# Side-chain preferences of a minibinder against a Paenibacillus antioxidant protein

## The starting design

The starting design was a 94-residue minibinder modelled against the alkyl hydroperoxide reductase subunit C/thiol specific antioxidant domain-containing protein of Paenibacillus.

Target sequence: MNLPFKKMNYRPSVLQVGELLPNVLIHEKTTYLYDFIKDEYLMILLLSVSCRSCESALESLVEFSKEHTDANVLILIDAPEREKELLETIFKSYQICSFSSEAMKEQLNTGTIPWLYSIDKEGFIIKSYVCGLDYYNLAIPPYFDYS

Starting binder sequence: GETETFKNEDYELTITSDRDGDVVSLNVRIRSKNFIITITADAKDGFFEKYKVNVELLDPGASAAIKKEIEKEASEVFQELSILIAALMEELSQ

The predicted pose of the binder on its target:
Amino acid sequence: MNLPFKKMNYRPSVLQVGELLPNVLIHEKTTYLYDFIKDEYLMILLLSVSCRSCESALESLVEFSKEHTDANVLILIDAPEREKELLETIFKSYQICSFSSEAMKEQLNTGTIPWLYSIDKEGFIIKSYVCGLDYYNLAIPPYFDYS
Amino acid sequence: GETETFKNEDYELTITSDRDGDVVSLNVRIRSKNFIITITADAKDGFFEKYKVNVELLDPGASAAIKKEIEKEASEVFQELSILIAALMEELSQ
């Protein structure tokens, strides 16, 4: 694929396909990011309540979740405990963990929110894009089929 | 706002950017013979205030197999556009 902007000089502010997503500590001293991998993948959303478009990302995730209750999804969210608990009642099939936006930038090299990573069983990024409305099905197996 | 166009034999990319105080706005449009992708985004301090994506397929009569290949190409282009937009937002916010 010969994209006209590949020759542009720009500095990525997020991790890209083929890079290793760091296996960072999530919570409780012993829970690490890769501990959430199952069924050969993990879809990870990076969100914050300070991010207005994250509300739209969550609304579209509700619609996705109705058809994909068995998808392996981890939501990392910078939010007060009350908002996190509300999301847990909405997304009963998905894992939701507190993670500060500062840690997203420092530990996951992700300076832009909302963001989505999909990783394989070894932690290599296979999808990396701004999460929202119509594109969550691209981040789950089969990652190249959707409808 | 500023508009830049990048073109090769397969794609035409148009980037329109604007800055109003602390808010950076981008409209990014890429056209091929098979699809148009338009992304409109506003950001402040690394957080998207607004992010919208539109994908228009340009060959409604394509077979199911051809349509699947077009959608695969569009998804790959969307992924690369997302990374470009994140980088541009970071640069323009400085």
């Amino acid at each position: 694929m010969n994209l006209p902007f590949k020759k542009m000089n720009y500095r990525p502010s997020v991790l890209q396909v083929g890079e290793l997503l760091p296996n960072v500590l999530i919570h409780e001293k012993t829970t690490y990011l890769y501990d959430f991998i199952k069924d050969e993948y993990l879809m990870i959303l990076l969100l914050s309540v300070s991010c207005r478009s994250c509300e739209s990302a969550l609304e579209s995730l509700v619609e996705f979740s109705k058809e994909h209750t068995d998808a392996n999804v981890l939501i990392l969210i910078d939010a007060p405990e009350r908002e996190k608990e509300l999301l847990e009642t909405i997304f009963k099939s998905y894992q939701i963990c507190s993670f500060s936006s500062e840690a997203m930038k420092e530990q996951l090299n992700t300076g832009t929110i909302p963001w989505l990573y999909s990783i394989d069983k070894e932690g290599f990024i296979i999808k990396s894009y701004v999460c929202g409305l119509d594109y969550y099905n691209l981040a789950i197996p089969p990652y190249f089929d959707y409808s | 706002g500023e508009t830049e166009t990048f073109k090769n034999e397969d794609y035409e990319l148009t980037i329109t950017s604007d800055r109003d105080g602390d808010v950076v706005s981008l409209n990014v449009r890429i056209r091929s013979k098979n699809f148009i992708i338009t992304i409109t985004a506003d950001a402040k301090d690394g957080f998207f205030e607004k992010y919208k994506v539109n994908v228009e397929l340009l060959d409604p009569g394509a077979s199911a197999a051809i349509k699947k290949e077009i959608e695969k190409e569009a998804s790959e282009v969307f992924q690369e556009l997302s990374i470009l937009i994140a980088a541009l937002m970071e640069e323009l916010s400085q």

The binder's first two strands and helix 1 flanked the target's N-terminal segment, from M1 to Y10. The helix also lay across target W115 and Y129, while strand 5 and the loop before it met the target around S50–S53 and T112–P114.

All structures and binding effects described here were computed, and none was measured experimentally. Each mutant was made from, and compared with, the best design so far, called the incumbent. Mutated positions always belong to the binder.

## The face of helix 1

L81→F was predicted to be strongly deleterious. The leucine had packed against target F5, whereas the mutant had no reliable bound pose. A rigid ring may have been too bulky for this spot, although no contacts were available to confirm it.

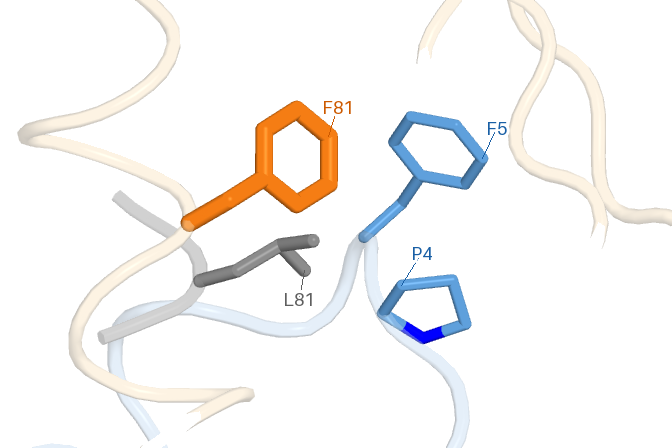
L81→F beside target P4 and F5, with the old side chain gray, the new one orange and target residues blue. Each close-up shows one of several predicted models, with close polar atoms joined by dashes; a bond that most other predictions lack is treated as absent in the text.

With F78→Y, computed binding rose sharply. The ring kept its packing on target Y129 and Y135, and the added hydroxyl could hydrogen-bond to the backbone of target V130, as binder S82 now did too. Adding a polar anchor without losing aromatic contact probably explained the gain. This mutant became the incumbent.

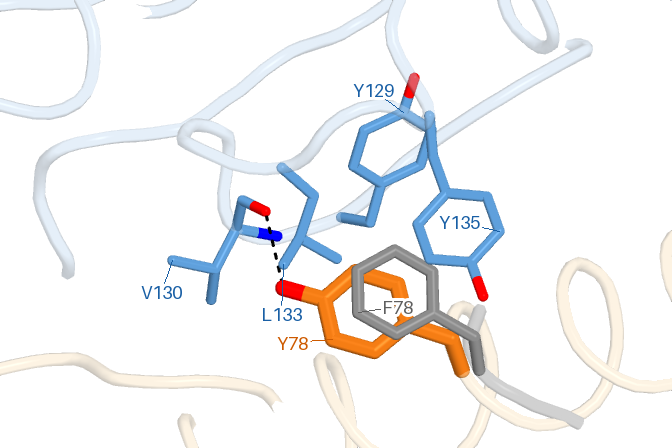
F78→Y with target Y129, V130, L133 and Y135.

I83→Q was predicted to impair binding and was discarded. Glutamine hydrogen-bonded to target S128 but gave up the isoleucine's packing on target Q16 and W115. The new bonds apparently did not repay the loss of nonpolar contact.

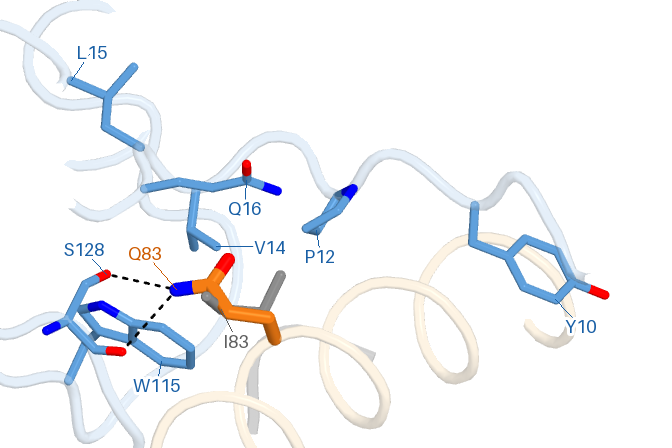
I83→Q among target residues including V14, Q16, W115 and S128.

## Strand 5 and the end of helix 1

E49→Q was predicted to be beneficial and was carried forward. The glutamate had formed a salt bridge with target R52 and a backbone hydrogen bond to target S53. Glutamine instead packed on R52 and bonded to the backbone of target S50, while binder F48 gained a backbone bond with R52. An amide can donate hydrogen bonds, unlike a carboxylate, and this may have seated the strand better.

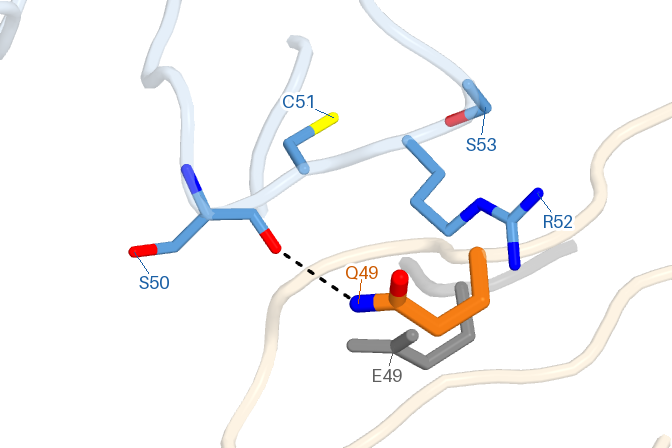
E49→Q beside target S50, C51, R52 and S53.

Y51→F + E91→Q also improved predicted binding, giving a new incumbent. The ring at 51 stayed on target V130 but left L133. Position 91, previously without a stable contact, now grazed target N9 and Y10. These small shifts did not explain the gain, and neither mutation could be credited alone.

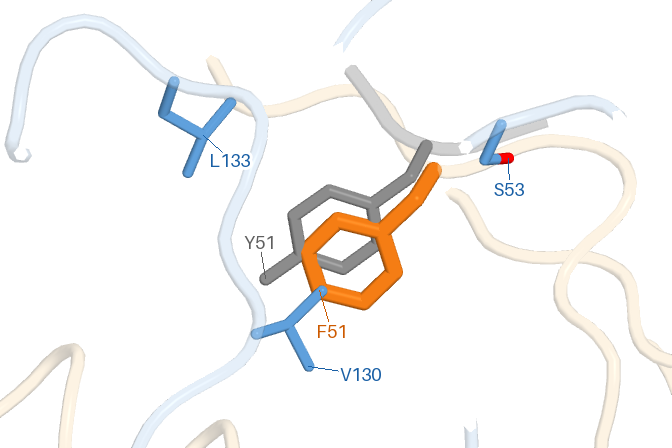
Y51→F with target S53, V130 and L133.

F48→I was predicted to be neutral and was not retained. Isoleucine preserved the backbone bonds to target R52, S53 and I113 and the packing on target T112–P114 and V130, and it also packed on S53. An aromatic ring therefore seemed dispensable here.

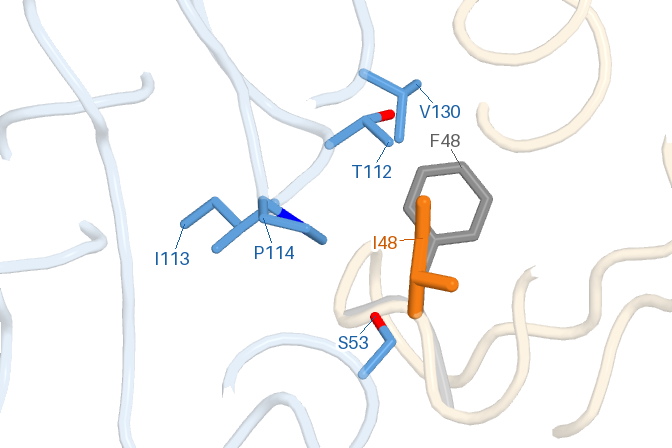
F48→I with target S53, T112, I113, P114 and V130.

## The periphery and the start of strand 5

Computed binding fell steeply with E71→Y. The glutamate had made no persistent contact with the target, yet the mutant could not be placed with confidence. The contacts offered no explanation.

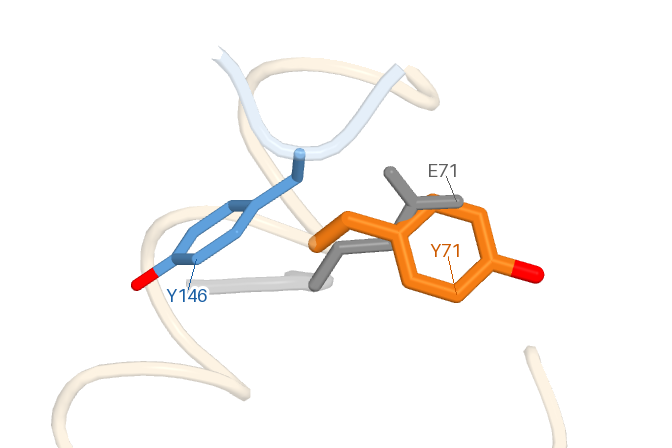
E71→Y near target Y146, with the mutant laid onto the incumbent's pose.

F47→T was predicted to be deleterious. Phenylalanine had spanned target S48, S50, C51, S101 and I113, whereas threonine reached only C51 and I113. Binder Q49 also lost a hydrogen bond to the backbone of target R52. The shorter side chain probably left this broad patch underfilled.

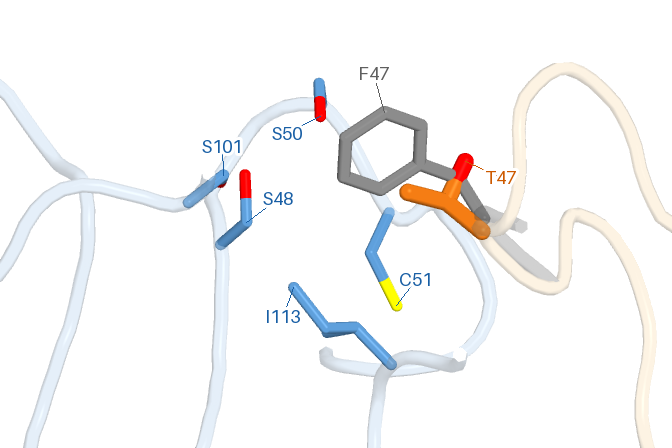
F47→T with target S48, S50, C51, S101 and I113.

Q91→Y left computed binding essentially unchanged, so the glutamine stayed. Tyrosine turned a glancing contact into packing on target Y10, but binder L84 lost its own contact with that residue. Gains and losses around the end of the helix may have cancelled.

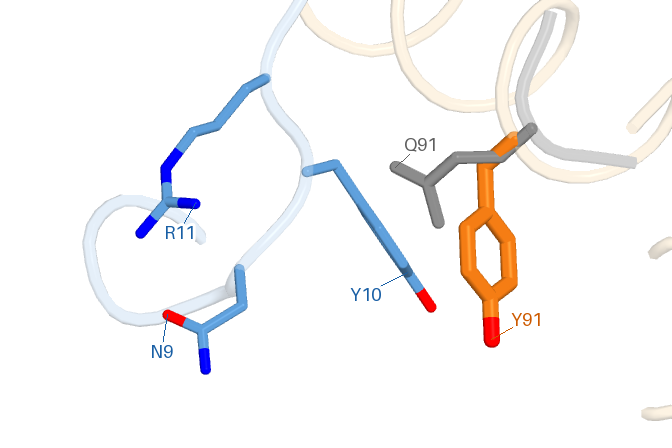
Q91→Y beside target N9, Y10 and R11.

F48→Q was predicted to impair binding severely. Glutamine hydrogen-bonded to the backbone of target I113, but the phenylalanine's packing and backbone bonds disappeared, as did the bond between binder G46 and I113. Given that isoleucine had been tolerated, nonpolar packing here seemed to hold the neighbouring backbone in place.

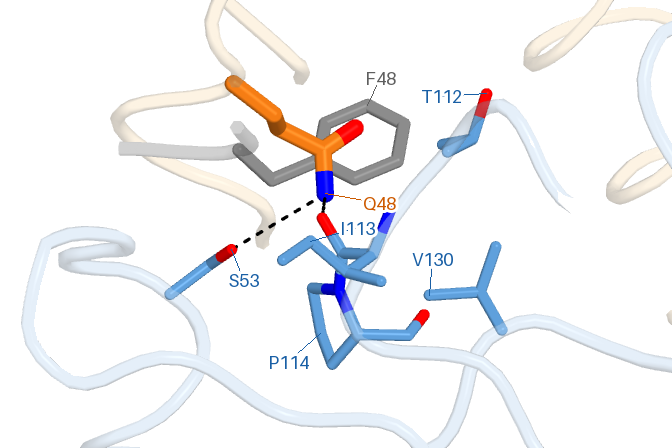
F48→Q with target S53, T112, I113, P114 and V130.

F47→I produced a large drop in computed binding. Of the ring's partners, only target C51 remained, and binder Q49 lost its bonds to the backbone of target S50 and R52. Isoleucine fared worse than threonine had, so hydrophobicity alone was evidently insufficient. The reach and flat shape of the ring probably mattered.

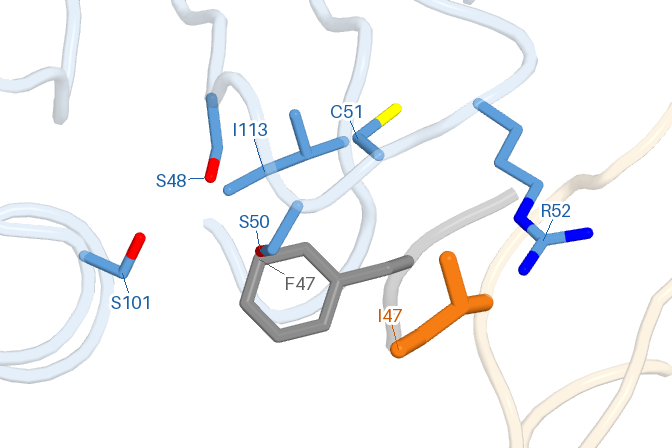
F47→I with target S48, S50, C51, R52, S101 and I113.

## The middle of helix 1

S82→L was predicted to be highly deleterious. Serine had packed on target W115, Y129 and V130 and hydrogen-bonded to the V130 backbone. Leucine lost both that bond and the W115 contact, while binder Y78 and Q79 lost their bonds to the backbone of target V130 and S128, respectively. The larger side chain plausibly pushed the helix away from these partners.

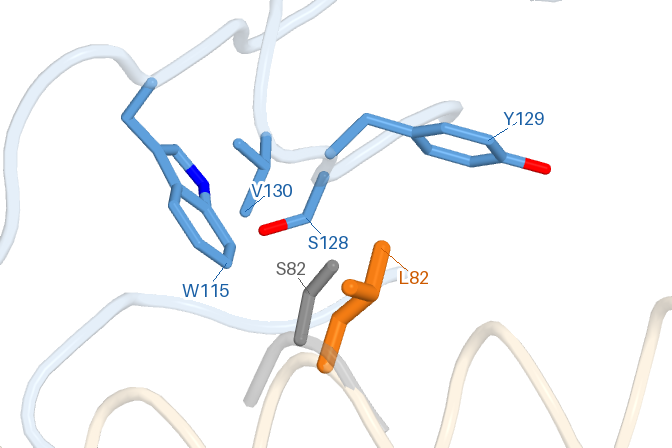
S82→L with target W115, S128, Y129 and V130.

For V77→R, computed binding also went down sharply. Valine had touched target M1 and L3, but arginine kept only M1, and binder N8 and Y11 lost packing on target P4. A long, charged side chain probably disturbed the nonpolar seat of the target's N-terminal segment.

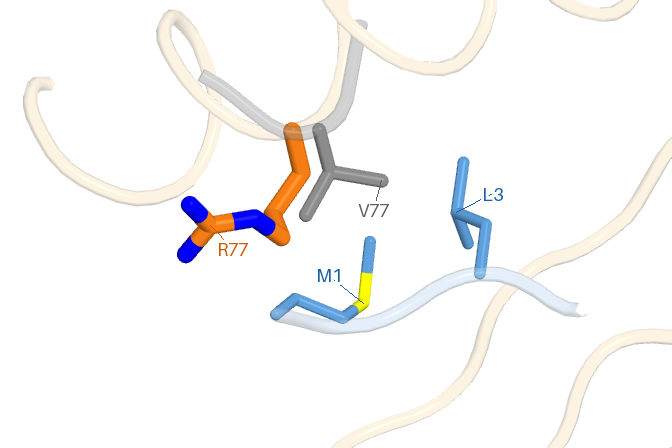
V77→R beside target M1 and L3.

K72→F made no appreciable difference to predicted binding and was not kept. Neither side chain engaged the target consistently, so the added ring apparently had nothing to pack against.

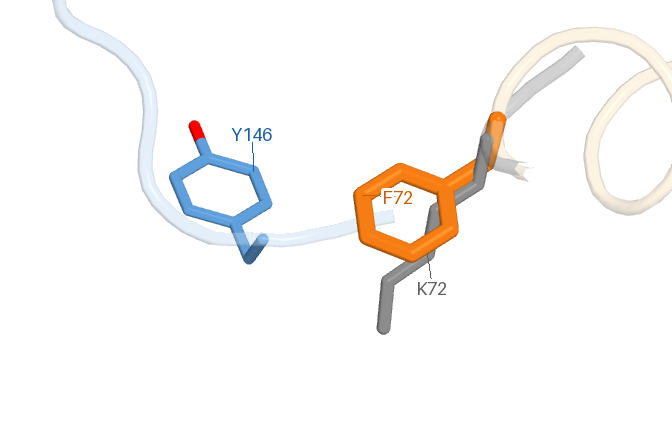
K72→F near target Y146.

## Around the target's G111–P114 loop

F51→I was predicted to impair binding greatly. The ring had rested on target V130, whereas isoleucine contacted target S53 and P114, and binder Q49 lost its bond to the backbone of target R52. Both tyrosine and phenylalanine had reached V130, suggesting that this contact called for an aromatic side chain.

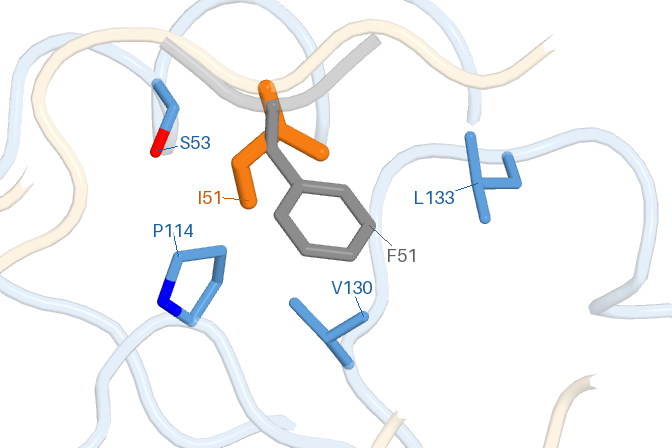
F51→I with target S53, P114, V130 and L133.

Computed binding declined with A86→T. Alanine had packed on target T112 and W115, with a backbone hydrogen bond to target S13. Threonine kept T112 and added target G111 but lost W115 and the bond. Its branched side chain may have been too large for so close an approach.

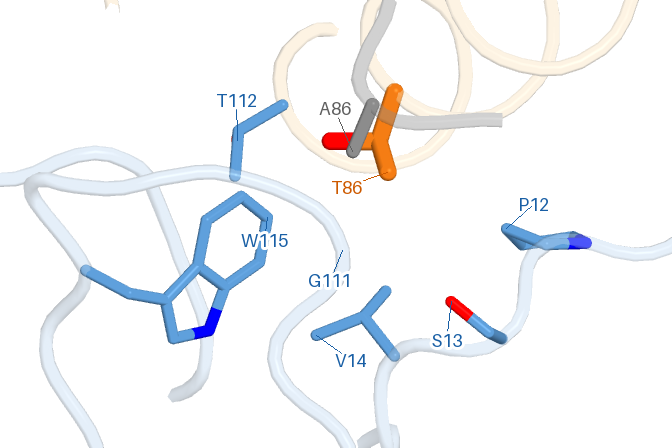
A86→T with target P12, S13, V14, G111, T112 and W115.

F48→T + A87→N was predicted to be strongly deleterious. Threonine kept hydrogen bonds to target S53 and I113 but lost the ring's packing on target T112–P114 and V130. Asparagine exchanged the alanine's packing on target Y10 for hydrogen bonds to target S13 and V14. The loss resembled that of F48→Q, but it could not be assigned to either mutation.

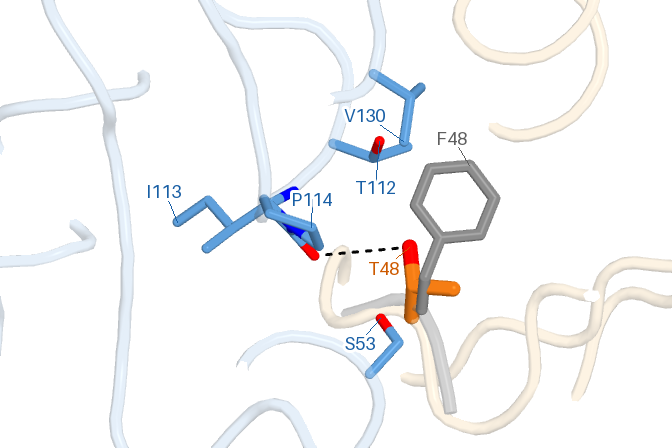
F48→T with target S53, T112, I113, P114 and V130.

G46→N lowered computed binding. The backbone bond to target I113 survived, and asparagine added packing on target G111 and T112, so the contacts did not account for the decline. The binder's loop may have needed a backbone conformation that glycine adopts more easily.

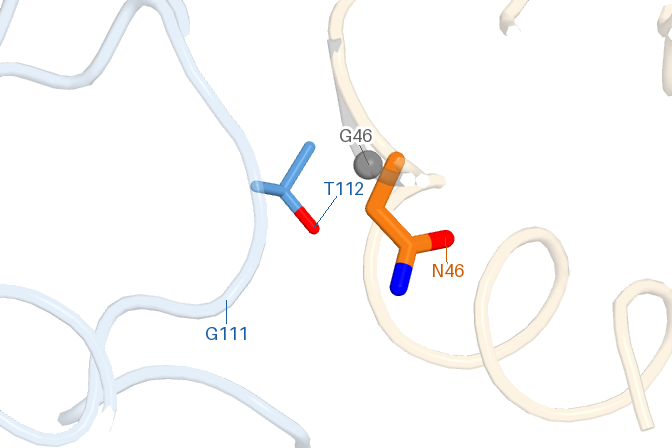
G46→N beside target G111 and T112.

## The resulting design

The best design overall carried E49→Q + Y51→F + F78→Y + E91→Q. It was predicted to bind far better than the starting design, and its interface was modelled with confidence.

Final binder sequence: GETETFKNEDYELTITSDRDGDVVSLNVRIRSKNFIITITADAKDGFFQKFKVNVELLDPGASAAIKKEIEKEASEVYQELSILIAALMEQLSQ

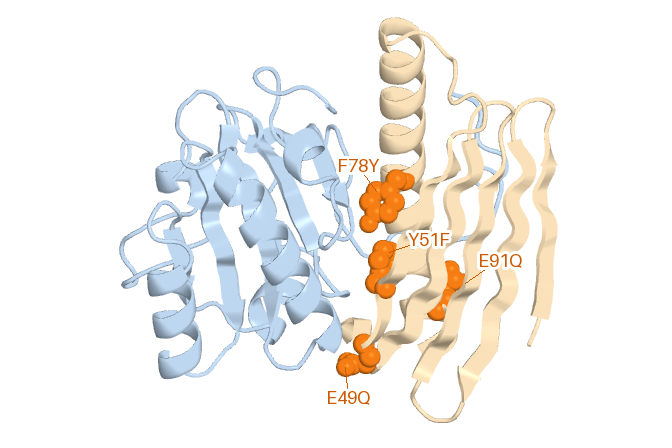
The final complex, with the target pale blue, the binder pale orange and the side chains that differ from the start as orange spheres.

## What the target wants from a binder

Along strand 5, the predictions favored nonpolar side chains supporting backbone hydrogen bonds to the target. Binder position 47 did best with phenylalanine across target S48, S50, C51, S101 and I113. Position 48 accepted phenylalanine or isoleucine against target T112–P114, and position 51 favored a ring on target V130. Glycine was preferred to asparagine at 46, and glutamine to glutamate at 49, despite the salt bridge that glutamate offered.

On helix 1, the predictions favored tyrosine at binder position 78 and a small serine at 82, both hydrogen-bonded to the backbone of target V130. They also favored aliphatic side chains of fitting size: binder V77 on target M1 and L3, binder L81 on target F5, and binder I83 and A86 on target W115. Binder positions 72 and 91 tolerated aromatic rings without gaining from them.

The predictions argued against added bulk at binder positions 81, 82 and 86, arginine at 77, glutamine at 48 or 83, and shorter branched side chains at 47 or 51. Tyrosine at 71 was also disfavored, a warning that a position without target contacts is not necessarily free to change. The clearest predicted gain came from a hydrogen bond that was added while the existing packing stayed intact.